Scientist: The target is an ATPase from Paenibacillus swuensis: MPREVVIMRRFQAPRELVFKAWTDPENIGKWWGPTGFTTTTHHRDVRTGGSWRYVMHGPDGVDYDNLIEYVEIASPNRLVYKHGTGAENDPHQFHVTVTFAEVDGQTNLTLRTLFNTAEQRKMVVEQFGAIEGGKQTLNRLAEYLEHNA

The starting minibinder is: MTAEERLRARQIAAAANALEQLEKAFEAFVERHGGRPTPEVRRARRTLRLFRAAAREVMDAPPDEDDAVFQRKYRRFTRLKHQLLKLLGESYPN

A model of the two together, with the target as the first chain:
């Protein structure tokens, strides 16, 4: 049973702009999340060793506590962070690696999510629709870049 | 089969799968809390009861039920599923 979800997407933008959209503290919340989700930020410090603590508001009215802890911010190539709820000893925290490859002035983005167990991967894929949700998030990023970058 | 009939069949299967998975996840959650009736466990247990009932309403829906009525049951099930997952400490992946 796999422990990873890997989503790949090409963007019609230079990787510097795509990377900035992921790391710009003023704008990341404008595109972040699957269709219909919004965010409210409690604290955001987008740097290696910093964190982003926020609430994600689902279209069905359910609110999710979120904590992202930045492990590596290597502009314009690579972004690594841990993602969870912020609970002490969070058993469901997962690791995300985003890579930004330049191809013909555009960006091939790879979003790689590593879960602690295959069972956790199965839960989020089957019950949260993590693969479709991730694709929706990247669609929102594409829309953001078309109108705001 | 029509697109609506295919969707309903997938939704019924999804409800059954969710019920099985979240029952197991709830057991693990209680174990992580030492089996104690903490406020977190009590809230998750109440939500589990509502989720279980909603999942069964979807699975047991009459075969000729009006689609709008069925979809309302499915939306309620989905909302309760997400509430329970949140209480069990799952992060919504982006």
């Amino acid at each position: 049973m796999p422990r990873e979800v890997v989503i790949m997407r090409r963007f019609q933008a230079p990787r510097e702009l795509v990377f900035k959209a992921w790391t710009d503290p003023e704008n990341i919340g404008k595109w972040w999340g699957p269709t219909g989700f919004t965010t409210t930020t409690h604290h955001r410090d987008v740097r290696t060793g910093g964190s982003w603590r926020y609430v994600m508001h689902g279209p069905d009215g359910v609110d999710y506590d979120n904590l992202i802890e930045y492990v590596e911010i290597a502009s314009p190539n690579r972004l690594v962070y841990k993602h969870g709820t912020g609970a002490e000893n969070d058993p469901h925290q997962f690791h995300v690696t985003v890579t930004f490859a330049e191809v013909d002035g555009q960006t091939n983005l790879t979003l790689r999510t590593l879960f602690n167990t295959a069972e956790q991967r199965k839960m989020v894929v089957e019950q949260f629709g993590a693969i479709e949700g991730g694709k929706q998030t990247l669609n929102r990023l594409a829309e953001y870049l078309e109108h705001n970058a | 089969m029509t697109a609506e009939e295919r969707l309903r069949a997938r939704q019924i299967a999804a409800a059954a799968n969710a019920l099985e998975q979240l029952e197991k996840a709830f057991e693990a959650f209680v174990e992580r809390h030492g089996g104690r009736p903490t406020p977190e466990v009590r809230r998750a247990r109440r939500t589990l009861r509502l989720f279980r009932a909603a999942a069964r309403e979807v699975m047991d829906a009459p075969p000729d039920e009006d689609d709008a009525v069925f979809q309302r049951k499915y939306r309620r099930f989905t909302r309760l599923k997400h509430q329970l997952l949140k209480l069990l400490g799952e992060s919504y992946p982006n």

Every structure and outcome here comes from a model's prediction, not from an experiment.

Would the binder's A18N/P93L variant lose grip on the target?

Colleague: Yes, its predicted grip loosens greatly. Binder A18 in helix 1 only grazes target Q127, while P93 in the C-terminal loop nestles against target F94, V124, F128 and A130. The variant has no reliable pose, so neither swap can be singled out.

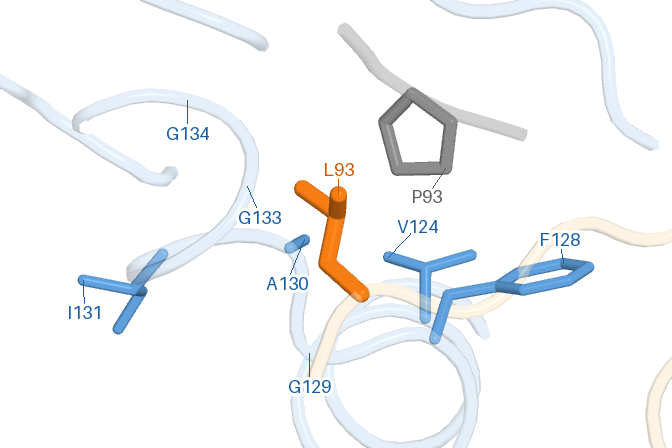
P93L overlaid on the earlier pose near target V124, F128 and A130, with the old side chain gray, the new one orange and target residues blue. Dashes in these pictures mark polar contacts in a single prediction; the text counts only contacts that most of the models share.

Scientist: Is Y92M a stronger binder than the starting design?

Colleague: Yes, it is predicted to be stronger, and becomes the template for further swaps. Methionine keeps this loop position's packing on target F37, Y64 and F128, giving up tyrosine's hydrogen bond to the F128 backbone. Binder S91 also gains contact with target F94. A flexible side chain may let the loop settle better.

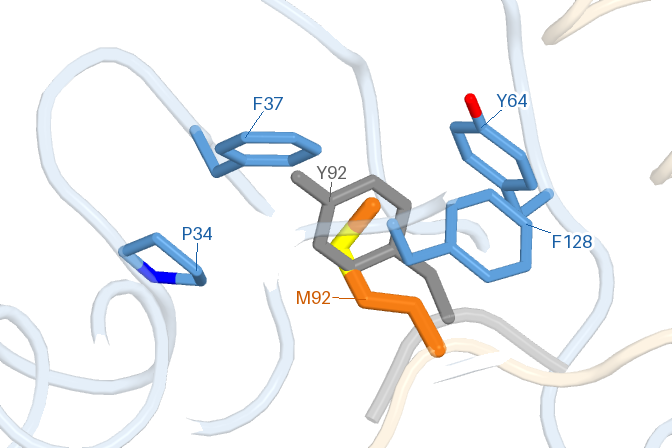
Y92M beside target P34, F37, Y64 and F128.

Scientist: What does N94F do to binding?

Colleague: Predicted binding becomes much weaker. In this template, the binder's terminal N94 only brushes target residues including W32, M56 and G134. Phenylalanine rests against target P34, but the contacts don't explain so large a loss.

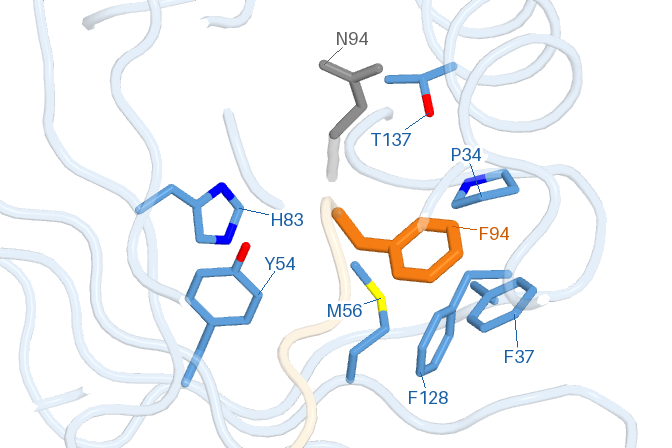
N94F near target P34, F37, M56 and F128.

Scientist: I'm curious whether G89D leaves the target bound more firmly.

Colleague: No, far less firmly in the prediction. Binder G89, in the loop, hydrogen-bonds through its backbone to target H92, and the variant cannot be placed with confidence. The loop may need glycine's backbone freedom, or may have no room for a charged side chain here.

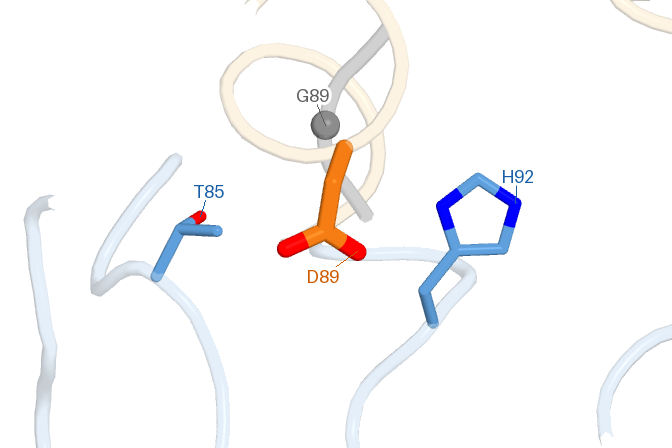
G89D overlaid on the earlier pose beside target T85 and H92.

Scientist: True or false: E90N changes binding very little.

Colleague: True, as modelled, so the template keeps E90. This loop glutamate hydrogen-bonds to target H92 and lies against it and F128. Asparagine retains the F128 contact and bonds to target Q120 instead, plausibly an even trade.

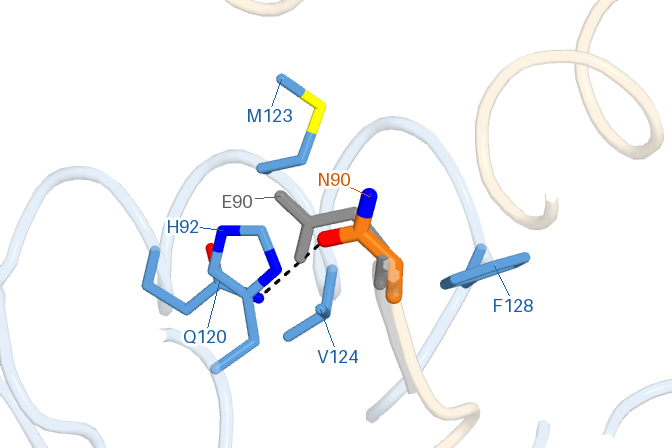
E90N among target H92, Q120 and F128.

Scientist: Would you label M92D/N94G a gain, a loss or neutral?

Colleague: A large predicted loss, with no dependable pose. Binder M92 sits against target F37, Y64 and F128, whereas N94 makes only glancing contacts. Placing a charge among those aromatic rings is probably costly, though the glycine may contribute too.

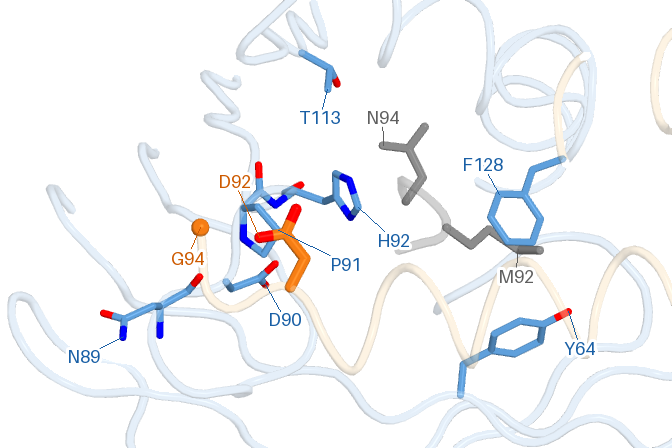
M92D/N94G overlaid on the earlier pose near target Y64, H92 and F128.

Scientist: If Q21M/K86A were made, would its grip loosen?

Colleague: No, its computed grip tightens, and it becomes the template. In helix 1, binder Q21 hydrogen-bonds to target E126 and Q127; methionine instead lies along target K122, M123, E126 and Q127. In helix 3, K86A drops contacts with target V62 and D63 but keeps Y64, while binder R79 and H82 gain packing on target D60 and V62, respectively. Broader nonpolar contact may outweigh the lost hydrogen bonds, but either swap could be responsible.

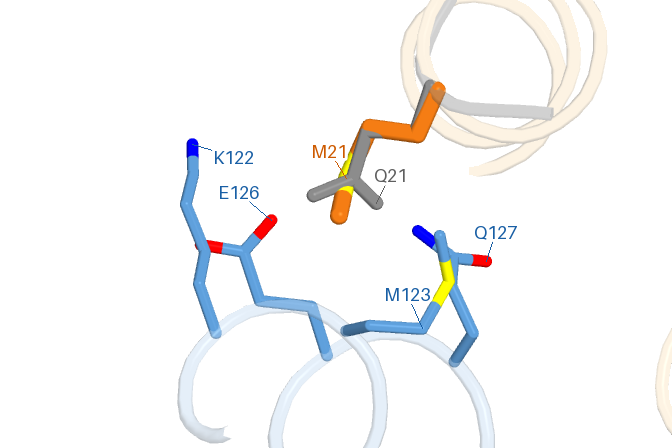
Q21M against target K122, M123, E126 and Q127.

Scientist: Does R79N/L85Y/L88F bind more strongly than this template?

Colleague: No, it is predicted to be much weaker. All three sit in helix 3: binder R79 bonds to the backbone of target D60, L85 fits against target M123, Q127 and F128, and L88 skims target H92. The larger rings might crowd the interface, but without a trustworthy pose that remains a guess.

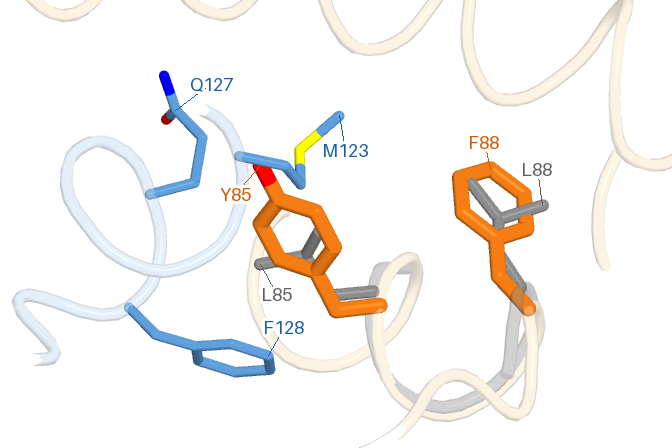
L85Y/L88F overlaid on the earlier pose beside target M123, Q127 and F128.

Scientist: What consequence does H82F/S91G have?

Colleague: Modelled binding weakens sharply, and no convincing pose emerges. Binder H82 in helix 3 hydrogen-bonds to target D60 and touches V62 and F128. Binder S91 in the loop bonds to the backbone of target T85. Both swaps remove polar groups, but the cause of the loss is unresolved.

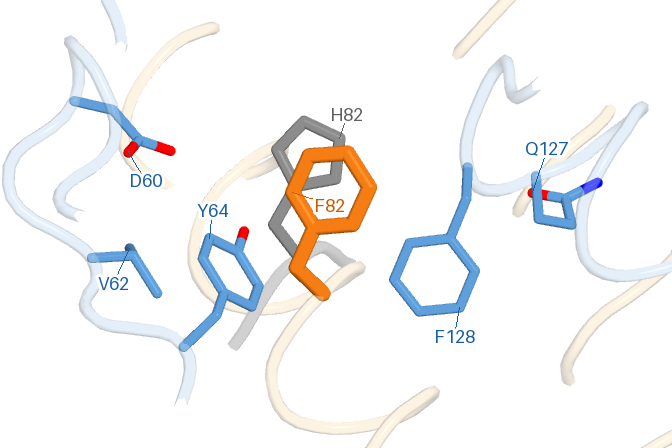
H82F near target D60, V62 and F128.

Scientist: I wonder whether L85N/M92W holds the target more firmly.

Colleague: No, far less firmly, the model predicts, and its placement is uncertain. Binder L85 covers target M123, Q127 and F128, and M92 meets target P34, F37, Y64 and F128. Asparagine may be too polar for the first patch, or tryptophan too bulky for the second.

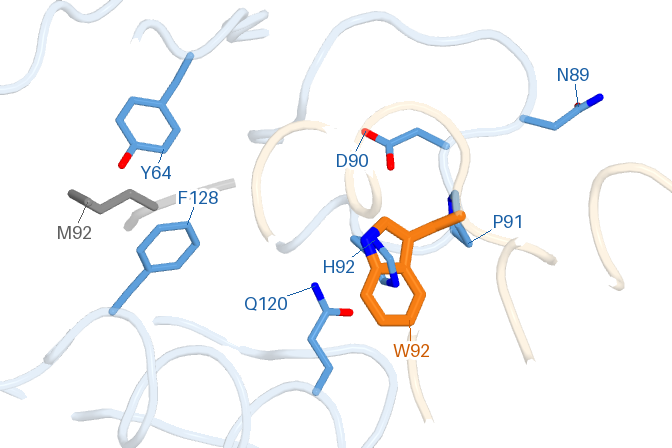
M92W overlaid on the earlier pose near target Y64, H92 and F128.

Scientist: True or false: E90Y/M92T/N94F makes little difference to binding.

Colleague: False; predicted binding improves, and this becomes the template. Binder Y90 gives up glutamate's hydrogen bond to target H92 but adds V124 to its packing on H92, M123 and F128. Binder T92 leaves target P34 and F37 for M56, keeps Y64 and F128, and forms backbone hydrogen bonds to N66 and H83, plus a side-chain bond to N66. Binder F94 trades asparagine's contact with target W32 for P34, F37, M56, F128 and G133.

Since N94F alone fares badly on an earlier template, context matters. Perhaps the smaller threonine anchors the loop and frees the surface that phenylalanine covers.

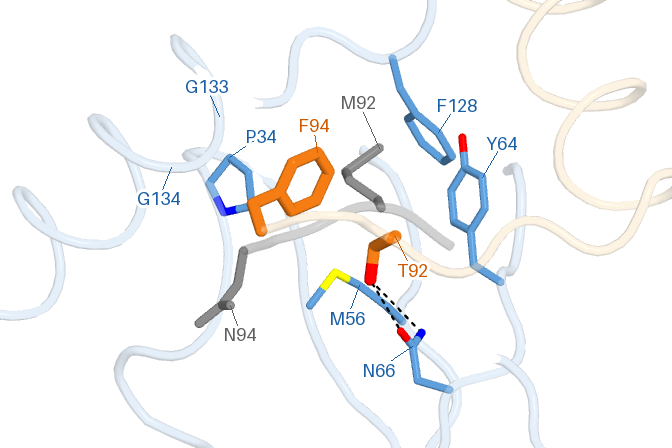
M92T/N94F among target P34, M56, Y64, N66 and F128.

Scientist: Is T92S/F94Y a gain, a loss or neutral?

Colleague: Neutral by prediction, so the template stands. Binder S92 loses threonine's contact with target F128 but preserves the bonds to N66 and H83. Binder Y94 still covers target P34, F37 and G133, and bonds to the F128 backbone. A small hydroxyl residue paired with an aromatic ring seems to serve in either form.

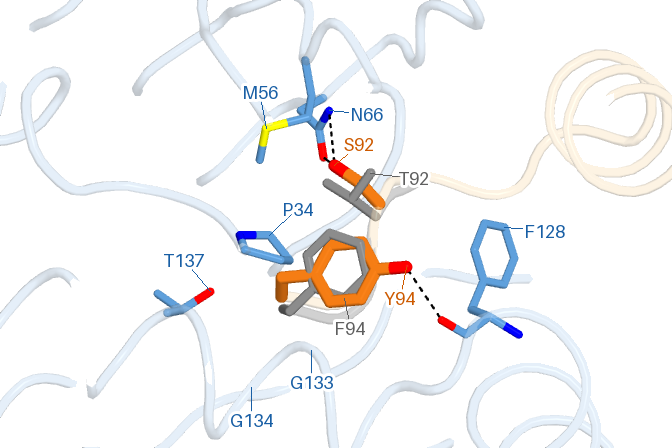
T92S/F94Y near target P34, M56, N66 and F128.

Scientist: Would M21Q/K81R/F94I lose grip?

Colleague: Yes, its grip is expected to loosen. Binder Q21 regains its hydrogen bonds but covers less of the target helix. In helix 3, R81 bonds to target Q127, where lysine bonds to that residue's backbone. Binder I94 leaves the patch around target P34 and F37 for W22, W32 and T137, and binder T92 loses its backbone bonds. The loop may be displaced, although no swap is isolated.

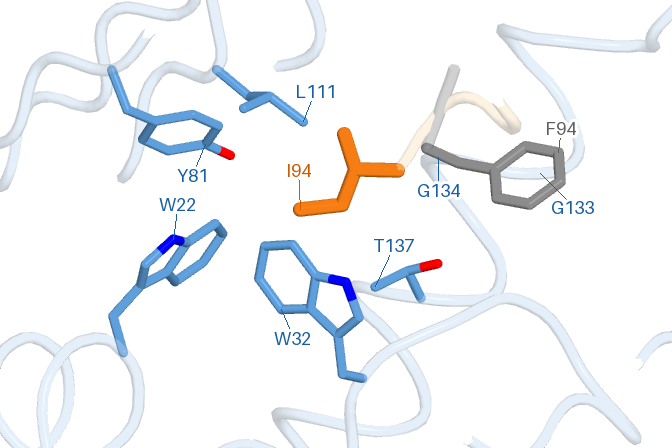
F94I beside target W22, W32 and T137.

Scientist: Is M21H/A86V/Y90R a stronger binder than the template?

Colleague: No, it is computed to be far weaker, with no credible pose. Binder M21 lines the target helix around M123, A86 touches target Y64, and Y90 covers target H92, M123, V124 and F128. Added polarity at binder positions 21 and 90, or a branched side chain in helix 3, could disturb that packing.

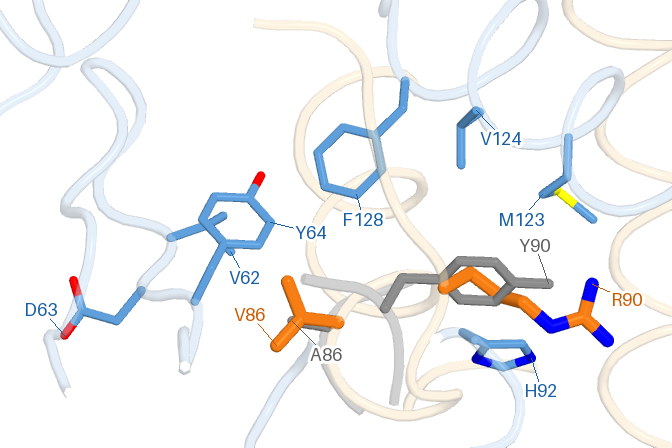
A86V/Y90R overlaid on the earlier pose near target Y64, H92, V124 and F128.

Scientist: How does R32S/R79K/Q83I affect binding?

Colleague: Predicted binding is about unchanged, and the swaps aren't kept. In helix 1, R32S loses contact with target P91. In helix 3, K79 preserves arginine's bond to the backbone of target D60, and I83 touches target V62 as glutamine does. The P91 contact therefore looks dispensable.

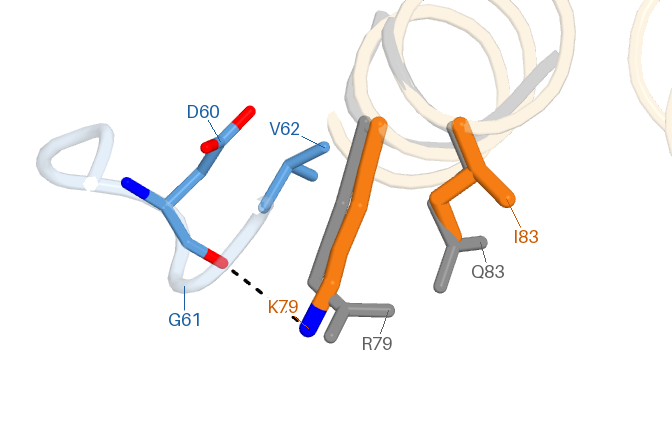
R79K/Q83I beside target D60, G61 and V62.

Scientist: I'd like to know whether A86L leaves the target more firmly bound.

Colleague: No, less firmly, according to the model. Leucine keeps alanine's contact with target Y64 and reaches F128. Some contacts appear elsewhere, but binder R79, H82 and Y90 lose packing on target D60, V62 and V124, respectively. The extra bulk may nudge helix 3 out of position.

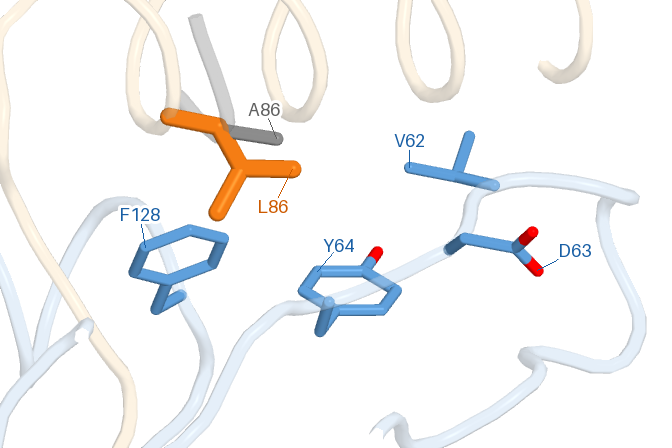
A86L near target V62, Y64 and F128.

Scientist: True or false: H82M/S91R/P93L leaves binding much as it is.

Colleague: True in the prediction, and the template stays. H82M exchanges target D60 and V62 for F128. S91R keeps target T85, reaches Y64 and bonds to the D65 backbone. P93L keeps target A130 but trades its other contacts for T113. Gains may offset losses, and P93L is evidently tolerated in this setting.

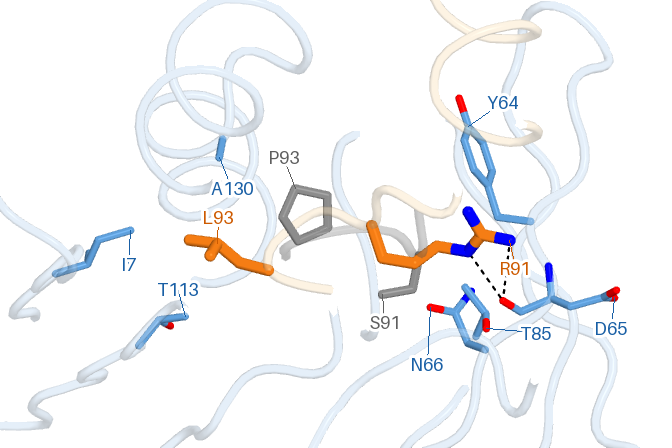
S91R/P93L among target Y64, D65, T85, T113 and A130.

Scientist: Gain, loss or neutral for L22F/H82F/Y90R?

Colleague: A predicted loss. In helix 1, binder F22 meets target M123 and Q127 just as leucine does. H82F gives up the bond to target D60 and contact with V62 for F128. Binder R90 retains only target H92, leaving M123, V124 and F128. Uncovering that nonpolar patch is a plausible cause, though the other swaps may share in it.

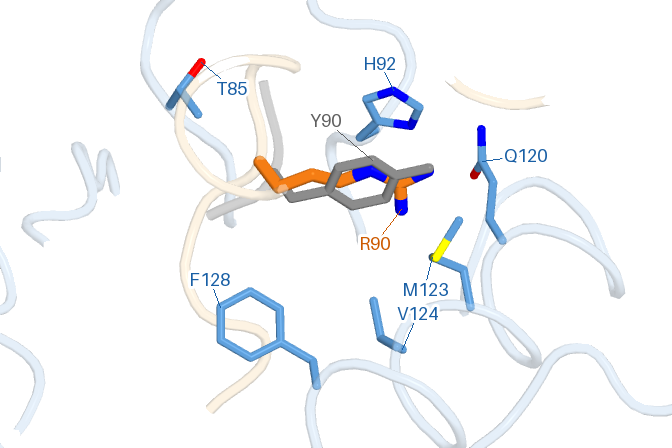
Y90R beside target H92, M123, V124 and F128.

Scientist: Which design is best overall?

Colleague: The one carrying Q21M/K86A/E90Y/Y92T/N94F, which is predicted to bind far better than the start and has a confidently modelled interface.

Its sequence is: MTAEERLRARQIAAAANALEMLEKAFEAFVERHGGRPTPEVRRARRTLRLFRAAAREVMDAPPDEDDAVFQRKYRRFTRLKHQLLALLGYSTPF

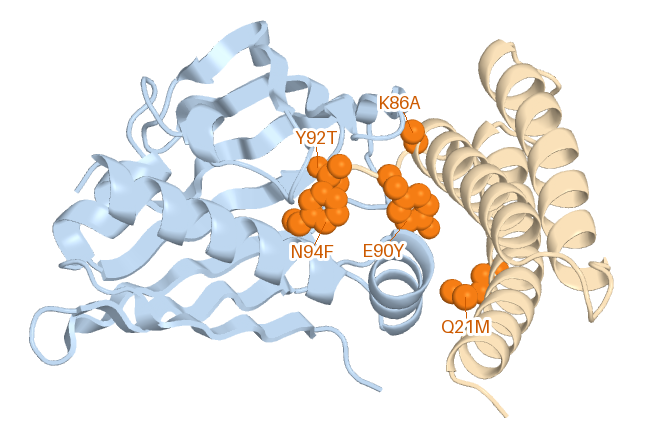
The final complex, with the target pale blue, the binder pale orange and side chains that differ from the start as orange spheres.

Scientist: What does this target want from a binder?

Colleague: The predictions favor nonpolar packing around target M123 and F128, with a hydrogen-bonded loop alongside. On the binder's helices, that means methionine at 21, leucine at 85 and a small alanine at 86. In its loop, they favor glycine at 89, tyrosine at 90, and threonine or serine at 92, bonding to target N66 and H83, together with phenylalanine or tyrosine at 94 over target P34 and F37. Binder positions 32, 79, 82, 83, 91 and 93 accept some changes, depending on the combination.

The predictions argue against aspartate at binder position 89, leucine at 86, and phenylalanine at 94 without the accompanying swaps. Arginine at 90, phenylalanine at 82, aspartate or tryptophan at 92, and replacements for L85 also look unfavorable, though that evidence comes only from combined swaps.